# Side-chain requirements for a minibinder against VapC

A tryptophan on a helix near the N-terminus is the most distinctive residue of the site studied here on the bacterial ribonuclease VapC. The starting design was an 85-residue minibinder.

Target sequence: MLIDTDVLIWHLRGNARAEGVIERGATKAISVVTYMEIAQGLRNKEEARRWQSLLANFDISVLQIEERVSSKAMFWMDEFALSHGLEIPDALIAATAETHGLVLLTGNSSDYRFLPGLTIKPFKP

Starting binder sequence: QLSSAYYAPPEALRRFERALDRIREEAAREALRKSQGNDPMLLTYYFVKAYVKAGRMAARRLGVPPALADVYLDEGVREYRRELQ

Backbone model:
């Protein structure tokens, strides 16, 4: 599964549902976009240490933006930016999930549900 | 700069600024609801997603160029982050 940014933030706060879903999840991955969104939001060294520990403890893979990912995201921006307000970070995260055949675990289903070919698993904190 | 990418009529800018005031309040309320508390990281995450999306939609509706709108949106995000500190 590809884990969206909000689920990881909930986990960093100790949310029991996020902990359970991530602990029980099969192969766990995040987009490099999610990695950077979390890093940008860290406020001190303690939070940074918790972030690195989460990645290590759950063996979470960070998926880079390969050409197939950027091409899919670009196509979706052309189709949905004007009509649905699709934002670049969401396009890249969703394209990472779609091109790798991964289910996207997210609490932001409304930001993605219009994207064809994307499988979403909703998360409620 | 005064290129067309960074210019809008003063009336359009006033309407955009008024729209951003409402959007900021709405985004802050949505962030509180979605964060279920006062965590600065969750609040910032949800605020930024809501504020930027709605702000860009308002800019298009009011004829404010995207590059100019992003200048206003970046400042609004920085202000919100400062308030949380």
């Amino acid at each position: 599964m590809l884990i969206d940014t909000d689920v990881l933030i909930w986990h960093l706060r100790g949310n029991a549902r996020a902990e359970g879903v991530i602990e029980r999840g099969a192969t766990k991955a995040i987009s490099v976009v999610t990695y950077m969104e979390i890093a940008q939001g860290l406020r001190n060294k303690e939070e940074a240490r918790r972030w690195q520990s989460l990645l290590a403890n759950f063996d979470i893979s960070v998926l880079q933006i390969e050409e197939r990912v950027s091409s899919k995201a670009m196509f979706w921006m052309d189709e949905f930016a004007l009509s649905h307000g699709l934002e670049i970070p969401d396009a890249l995260i969703a394209a990472t999930a779609e091109t790798h055949g991964l289910v996207l675990l997210t609490g932001n289903s409304s930001d993605y549900r219009f994207l064809p070919g994307l499988t979403i698993k909703p998360f409620k904190p | 700069q005064l290129s067309s990418a960074y210019y809008a009529p003063p009336e359009a800018l006033r309407r955009f600024e008024r729209a951003l005031d409402r959007i900021r309040e709405e985004a802050a309320r949505e962030a509180l609801r979605k964060s279920q508390g006062n965590d600065p990281m969750l609040l910032t995450y949800y605020f930024v997603k809501a504020y930027v999306k709605a702000g860009r939609m308002a800019a298009r509706r009011l004829g404010v160029p995207p590059a100019l709108a992003d200048v206003y949106l970046d400042e609004g995000v920085r202000e919100y982050r400062r308030e949380l500190q």

Nothing was assayed: all structures and effects on binding were computed by a model.

The binder presented mainly its second helix. At one end, its Q36, D39, M41, L42, Y45 and Y46 met the patch around target I9, W10 and R13. Further along, its K49, K53 and R56 faced the target's acidic D90, D111 and E87. Each trial modified the running best and was compared with it. Substitutions always refer to the binder.

## Trial 1: V52->A

With V52->A, predicted binding went up. Valine and alanine both only grazed target E87 from the second helix, so the contacts did not explain the gain. Alanine's greater helix propensity may have contributed. The substitution was carried forward.

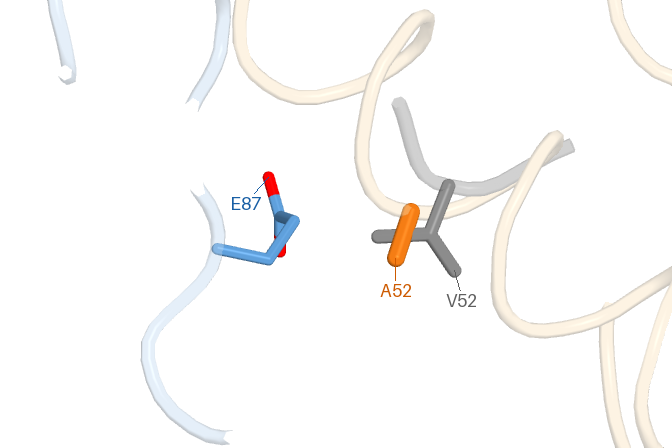
V52->A beside target E87, with the old side chain in gray, the new one in orange and target residues in blue. In every panel, a dashed line is a polar contact in that particular model; the text goes by what most predictions agree on, which may be fewer bonds.

## Trial 2: K49->V

On this prediction, K49->V made binding far weaker. The lysine had reached from the second helix to form salt bridges with target D90 and D111. Valine is short and uncharged, and the variant could not be placed reliably on the target, probably because these carboxylates had lost their partner. K49 was retained.

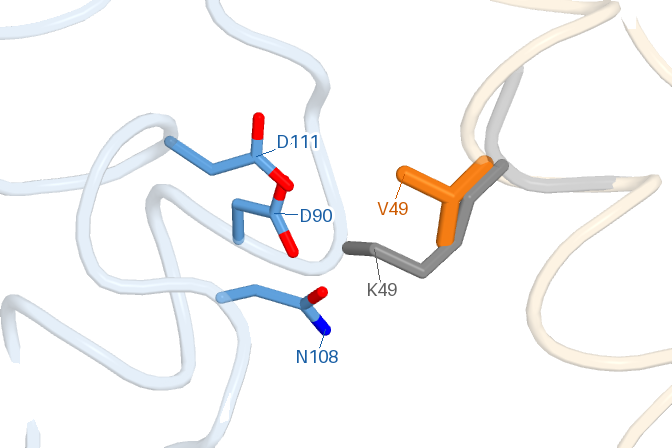
K49->V with target D90, N108 and D111.

## Trial 3: K49->F

Incorporating K49->F was predicted to reduce affinity sharply, and again no dependable complex emerged. Phenylalanine is larger than valine but equally unable to replace the ionic links to target D90 and D111. Together, these trials suggested a need for positive charge that hydrophobic bulk could not meet. The lysine stayed.

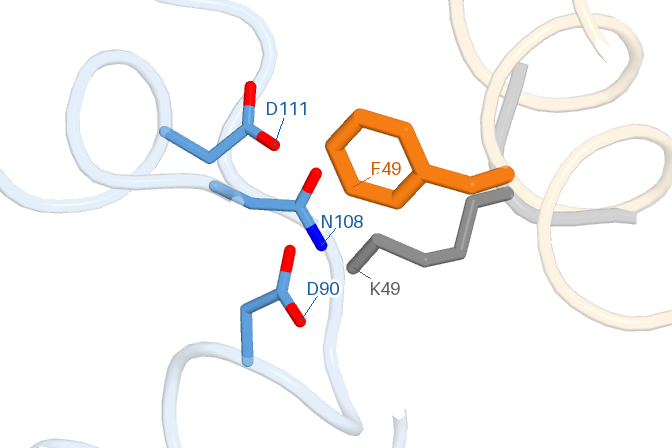
K49->F with target D90, N108 and D111.

## Trial 4: D39->E

For D39->E, the computed verdict was weaker binding than the running best. In the loop before the second helix, the aspartate had lain against target R13 and formed a salt bridge with it. Glutamate preserved this and also paired with target R43, but brought its charge close to target E47.

That repulsion may have outweighed the gains, which included a salt bridge from binder K53 to target D111 and contacts from binder Y46 and R60 to target D6 and the A81 backbone, respectively. D39 was kept.

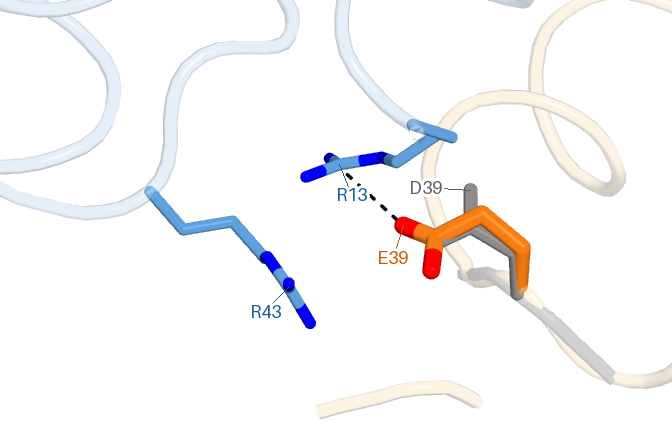
D39->E with target R13 and R43.

## Trial 5: D39->Q

Predicted binding went down with D39->Q. Glutamine still rested against target R13 but, being neutral, lost the salt bridge. Alongside the glutamate result, this implied that the position favored both a negative charge and a short reach. Aspartate remained.

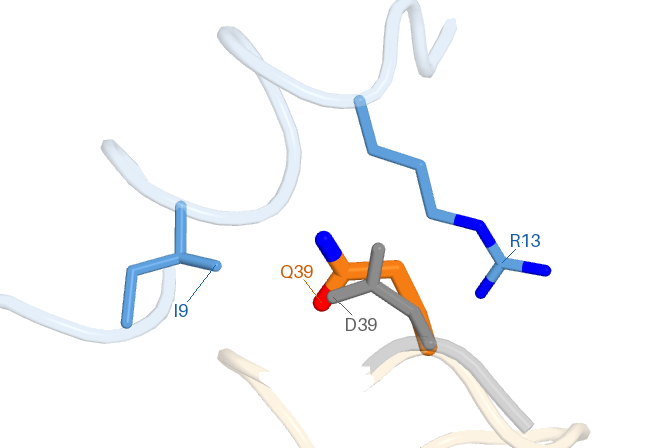
D39->Q with target I9 and R13.

## Trial 6: S35->Q

According to the model, S35->Q would make binding much weaker. The serine, at the end of the first helix, had only brushed target W10, yet the glutamine variant had no reliable binding orientation. So slight a contact did not explain the loss, although the larger side chain may have been hard to accommodate. The substitution was dropped.

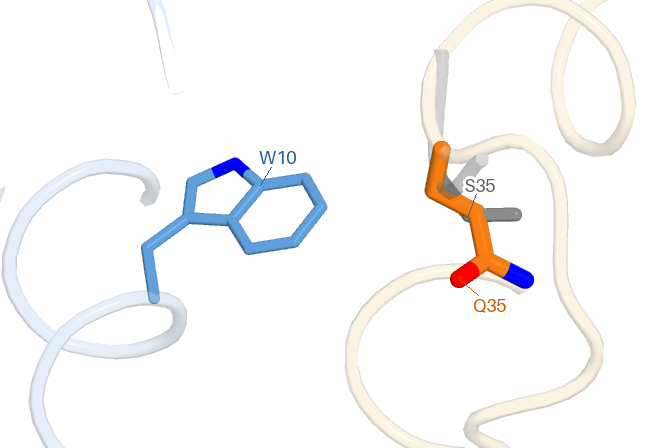
S35->Q beside target W10.

## Trial 7: K53->T

Introducing K53->T was expected to lower affinity. In the running best, this second-helix lysine lay against target G85 and hydrogen-bonded to the backbone of target H84. Threonine exchanged these contacts for a hydrogen bond to target E87. It was probably too short to follow the target loop, and it also removed a positive charge from an acidic neighborhood. K53 was retained.

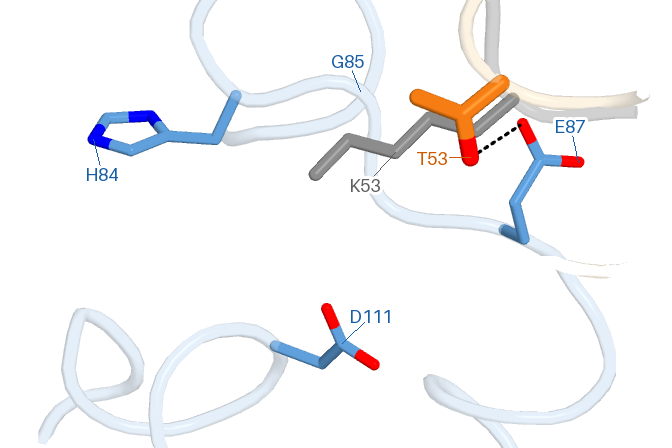
K53->T with target H84, G85, E87 and D111.

## Trial 8: Y46->I

The prediction for Y46->I was binding greatly weakened relative to the running best. The tyrosine, on the second helix, had hydrogen-bonded to target W10. Isoleucine has neither a hydroxyl nor an aromatic ring, and the model found no convincing arrangement for the complex. Either feature could have mattered, and the tyrosine stayed.

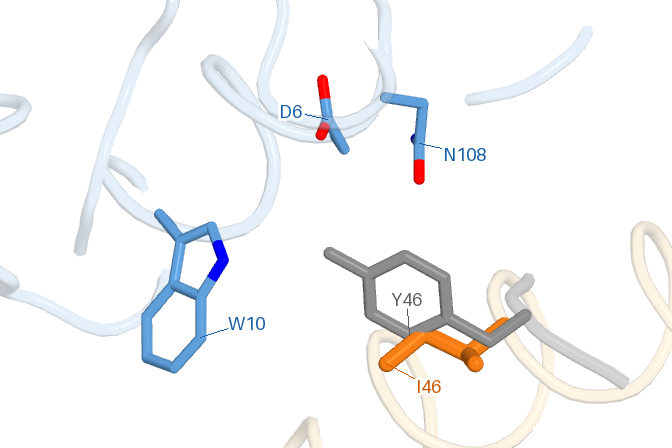
Y46->I with target D6, W10 and N108.

## Trial 9: R60->E

With R60->E, modelled binding fell. The arginine had leaned on target L82 from the far end of the second helix, whereas the shorter glutamate scarcely reached it. Binder K53 also lost its hydrogen bond to the target H84 backbone, though binder K49 gained contact with target N108. Poorer packing or the reversed charge could have been responsible. The substitution was discarded.

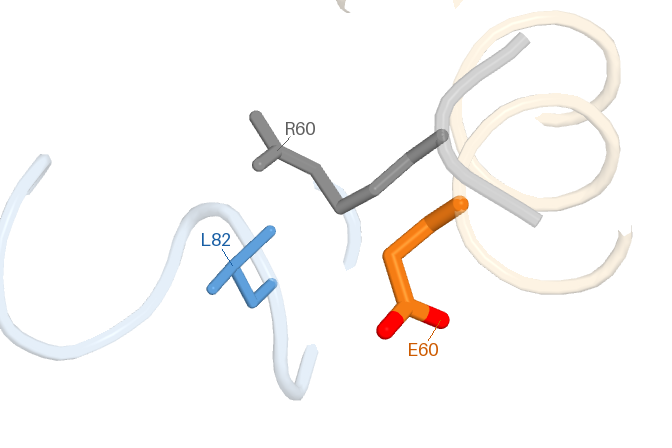
R60->E beside target L82.

## Trial 10: M41->L

On this prediction, M41->L weakened binding. Near the start of the second helix, methionine had fitted against target I9, G41 and L42. Leucine kept I9 and G41 but lost target L42, suggesting that an unbranched, flexible chain suited this surface better than a branched one of similar hydrophobicity. M41 remained.

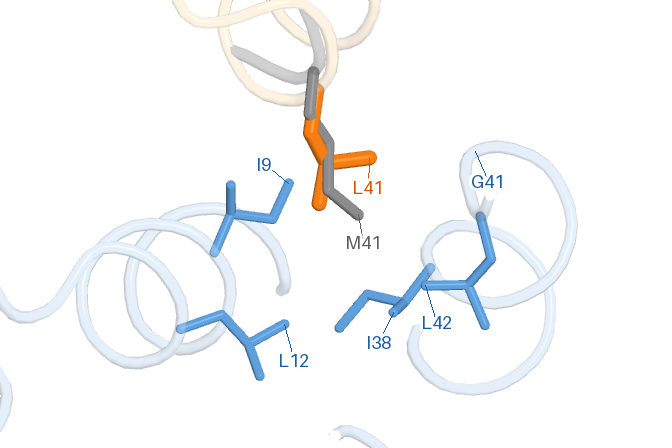
M41->L with target I9, L12, I38, G41 and L42.

## Trial 11: R56->H

Incorporating R56->H was predicted to boost affinity. The second-helix arginine had formed a salt bridge with target E87, while histidine hydrogen-bonded to that residue and lay against it. The gain came even though binder K53 lost its hydrogen bond to the target H84 backbone. A compact polar ring may have suited E87 better than a long, mobile cation. H56 joined A52 in the running best.

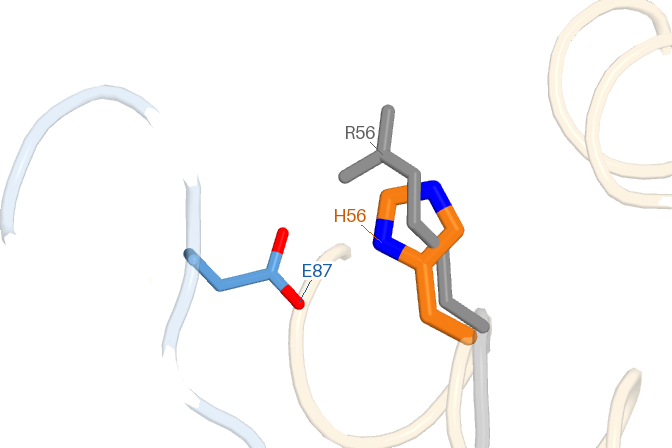
R56->H beside target E87.

## Trial 12: E17->L, T44->Y, V48->R and Q85->D

With E17->L, T44->Y, V48->R and Q85->D together, predicted binding rose. Position 17, in the first helix, and the C-terminal position 85 had no persistent contact with the target before or after. On the second helix, T44 and V48 had likewise been unengaged, but the longer Y44 reached target G41 and R48 formed a salt bridge with target E37.

Binder M41 also gained contact with target R13, and binder R81, in the third helix, hydrogen-bonded to the backbone of target Q40 and L42. The broader interface plausibly explained the gain, but no single substitution could be credited. All four were carried forward.

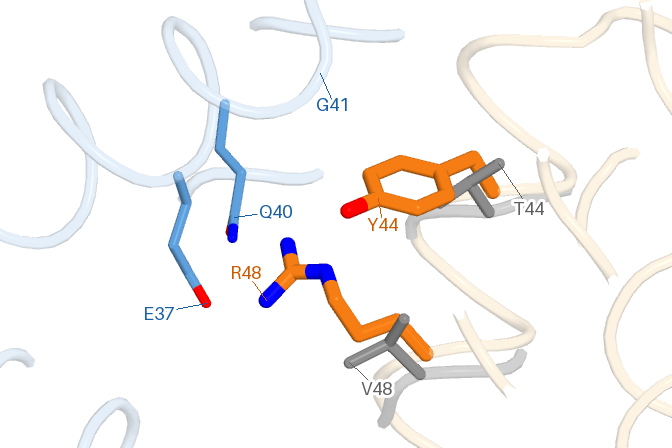
V48->R and T44->Y with target E37, Q40 and G41.

## Trial 13: Y44->D

The model suggested that Y44->D would leave binding about the same. Aspartate only skimmed target G41, where the tyrosine had rested, and binder R48 lost its salt bridge with target E37. Neither interaction therefore appeared essential. With no improvement, Y44 was kept.

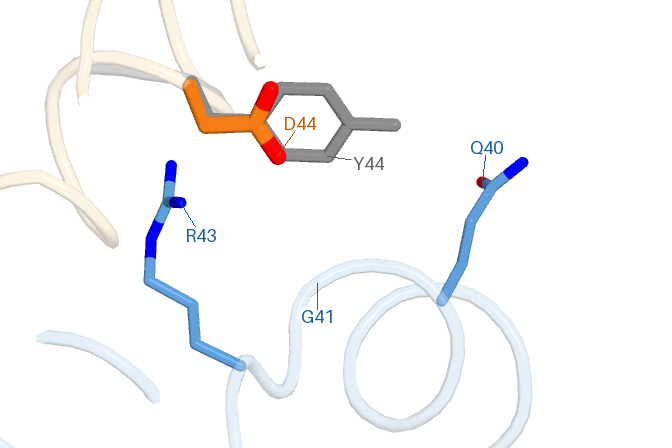
Y44->D with target Q40, G41 and R43.

## Trial 14: Y46->K

Introducing Y46->K was expected to cut affinity severely. Lysine lost the hydrogen bond to target W10 and made only glancing contact with target D6 and N108, while binder M41 lost touch with target R13. Since both hydrophobic and cationic replacements had fared badly, the position seemed to need tyrosine's rigid ring, its hydroxyl or both. Y46 was retained.

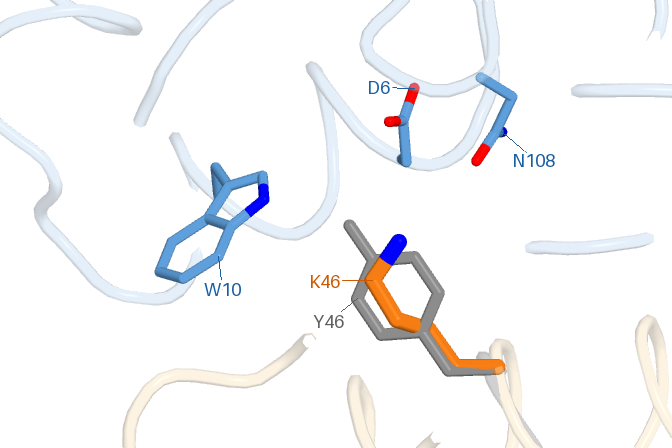
Y46->K with target D6, W10 and N108.

## Trial 15: K34->Y, Y44->H, K49->M and K53->Q

For K34->Y, Y44->H, K49->M and K53->Q combined, the computed verdict was far weaker binding. No trustworthy complex was obtained. Beforehand, K34 in the first helix had grazed target W10 and N108, and Y44 had met target G41. K49 had paired with target D90 and D111, and K53 with D111.

Neutralizing the lysines facing these aspartates was a likely cause, consistent with the earlier K49 variants, but was not tested apart from the other changes. The set was discarded.

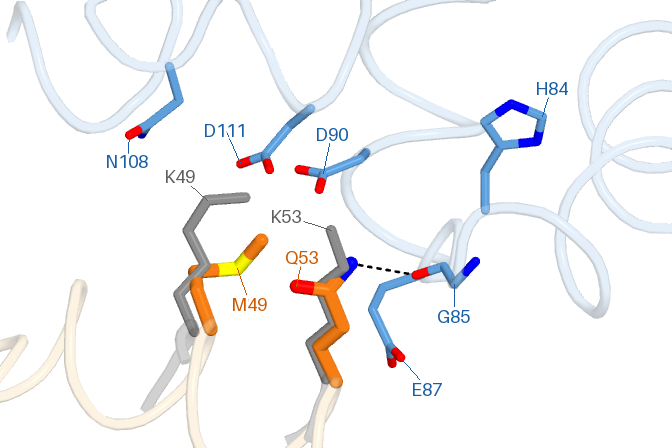
K53->Q and K49->M with target H84, G85, E87, D90, N108 and D111.

## Trial 16: Q36->N, L42->R, Y45->H and K53->Q

With Q36->N, L42->R, Y45->H and K53->Q, predicted binding dropped steeply. In the loop, the shorter N36 largely withdrew from target W10. On the second helix, R42 kept leucine's contacts with target I9 and W10 but placed a charge on that hydrophobic patch. H45 still covered target T5, D6 and I9, without tyrosine's hydrogen bond to N108. Q53 stayed against target G85 and E87, gaining a hydrogen bond to the G85 backbone but losing the D111 salt bridge.

Elsewhere, binder K34 hydrogen-bonded to target N108 as binder K49 lost contact with it, and binder Y46 met target D6. The loss could not be assigned to one substitution, and none was kept.

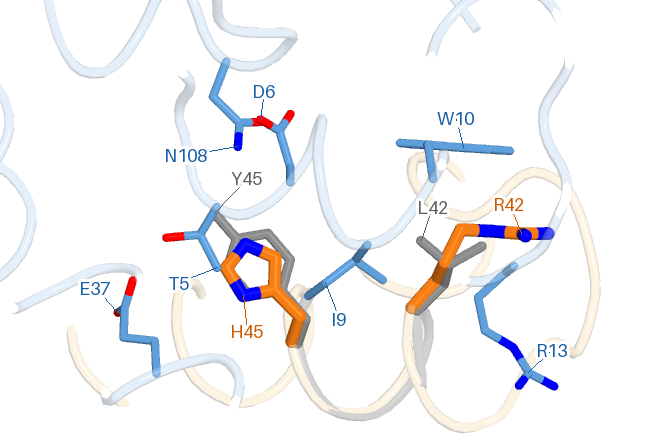
Y45->H and L42->R with target T5, D6, I9, W10, R13, E37 and N108.

## Trial 17: S35->D, P40->I, K49->H and R81->I

On this prediction, S35->D, P40->I, K49->H and R81->I together made binding much weaker, and the binder's placement became uncertain. S35 had bordered target W10, and P40 had rested on target R43 from the start of the second helix. R81 had hydrogen-bonded to the backbone of target Q40, G41 and L42, which an isoleucine side chain cannot do. Histidine, shorter than lysine and mostly neutral, was probably a poor partner for target D90 and D111. These effects were inseparable, and the running best stood.

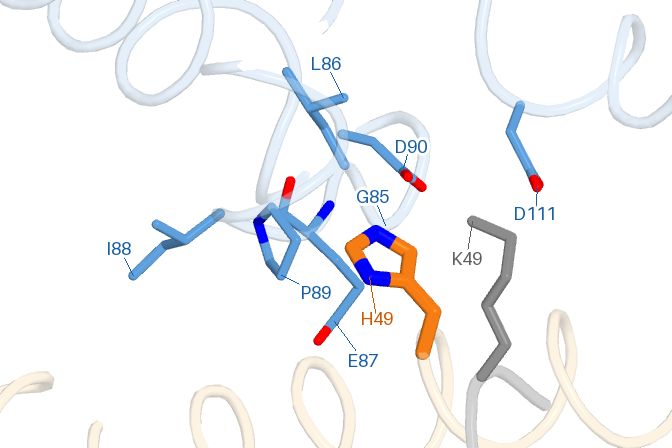
K49->H, with the variant laid onto the earlier design's pose, among target residues including E87, D90 and D111.

## Trial 18: H56->R

Incorporating H56->R was predicted to reduce affinity. Arginine stayed against target E87 and replaced histidine's hydrogen bond with a salt bridge, while binder K49 lost contact with target N108. This reversal agreed with trial 11: histidine was preferred in both backgrounds, despite arginine's complementary charge. H56 was retained.

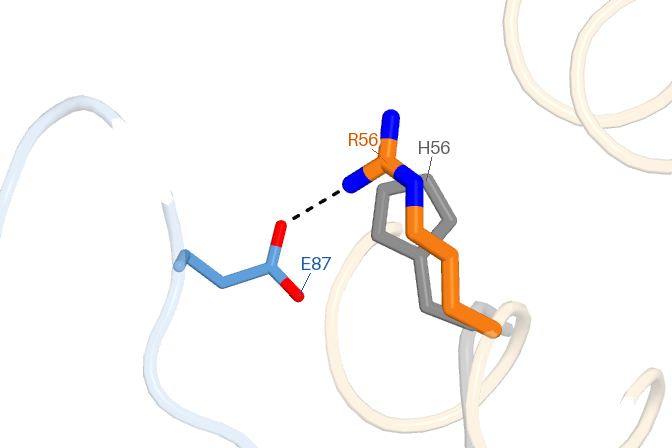
H56->R beside target E87.

## The overall best design

The best design came from trial 12 and carried E17->L, T44->Y, V48->R, V52->A, R56->H and Q85->D. It was predicted to bind far better than the starting design, with a confidently modelled interface.

Final binder sequence: QLSSAYYAPPEALRRFLRALDRIREEAAREALRKSQGNDPMLLYYYFRKAYAKAGHMAARRLGVPPALADVYLDEGVREYRRELD

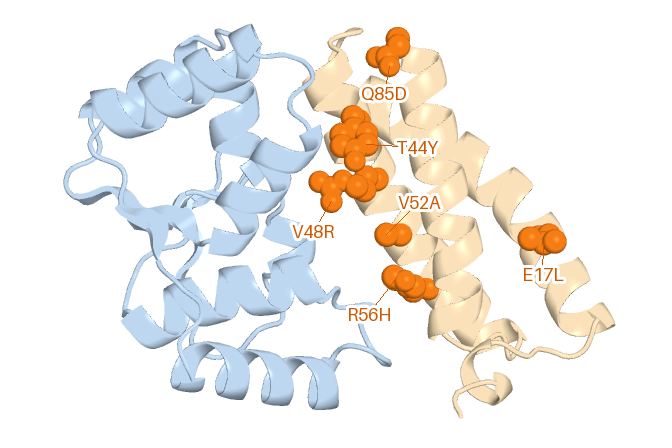
The whole final complex, with the target in pale blue, the binder in pale orange and side chains that differ from the start as orange spheres.

## What the predictions favored for this target

The predictions most strongly favored a lysine at binder position 49, facing target D90 and D111, and a tyrosine at 46, hydrogen-bonded to target W10. Around target I9 and R13, they favored a flexible methionine at 41 and a short acid at 39. Along the target's L82 to E87 loop, they preferred lysine at 53, histidine at 56 and arginine at 60, with alanine at 52.

Binder Q36, P40, L42, Y45, R48 and R81 also carried the modelled interface, although none was varied alone. Position 44 tolerated either tyrosine or aspartate.

The predictions argued against removing the charge at 49, replacing Y46, lengthening or neutralizing D39, and enlarging S35 to glutamine. An added salt bridge was no guarantee of improvement, since side-chain reach and neighboring charges appeared to matter as well.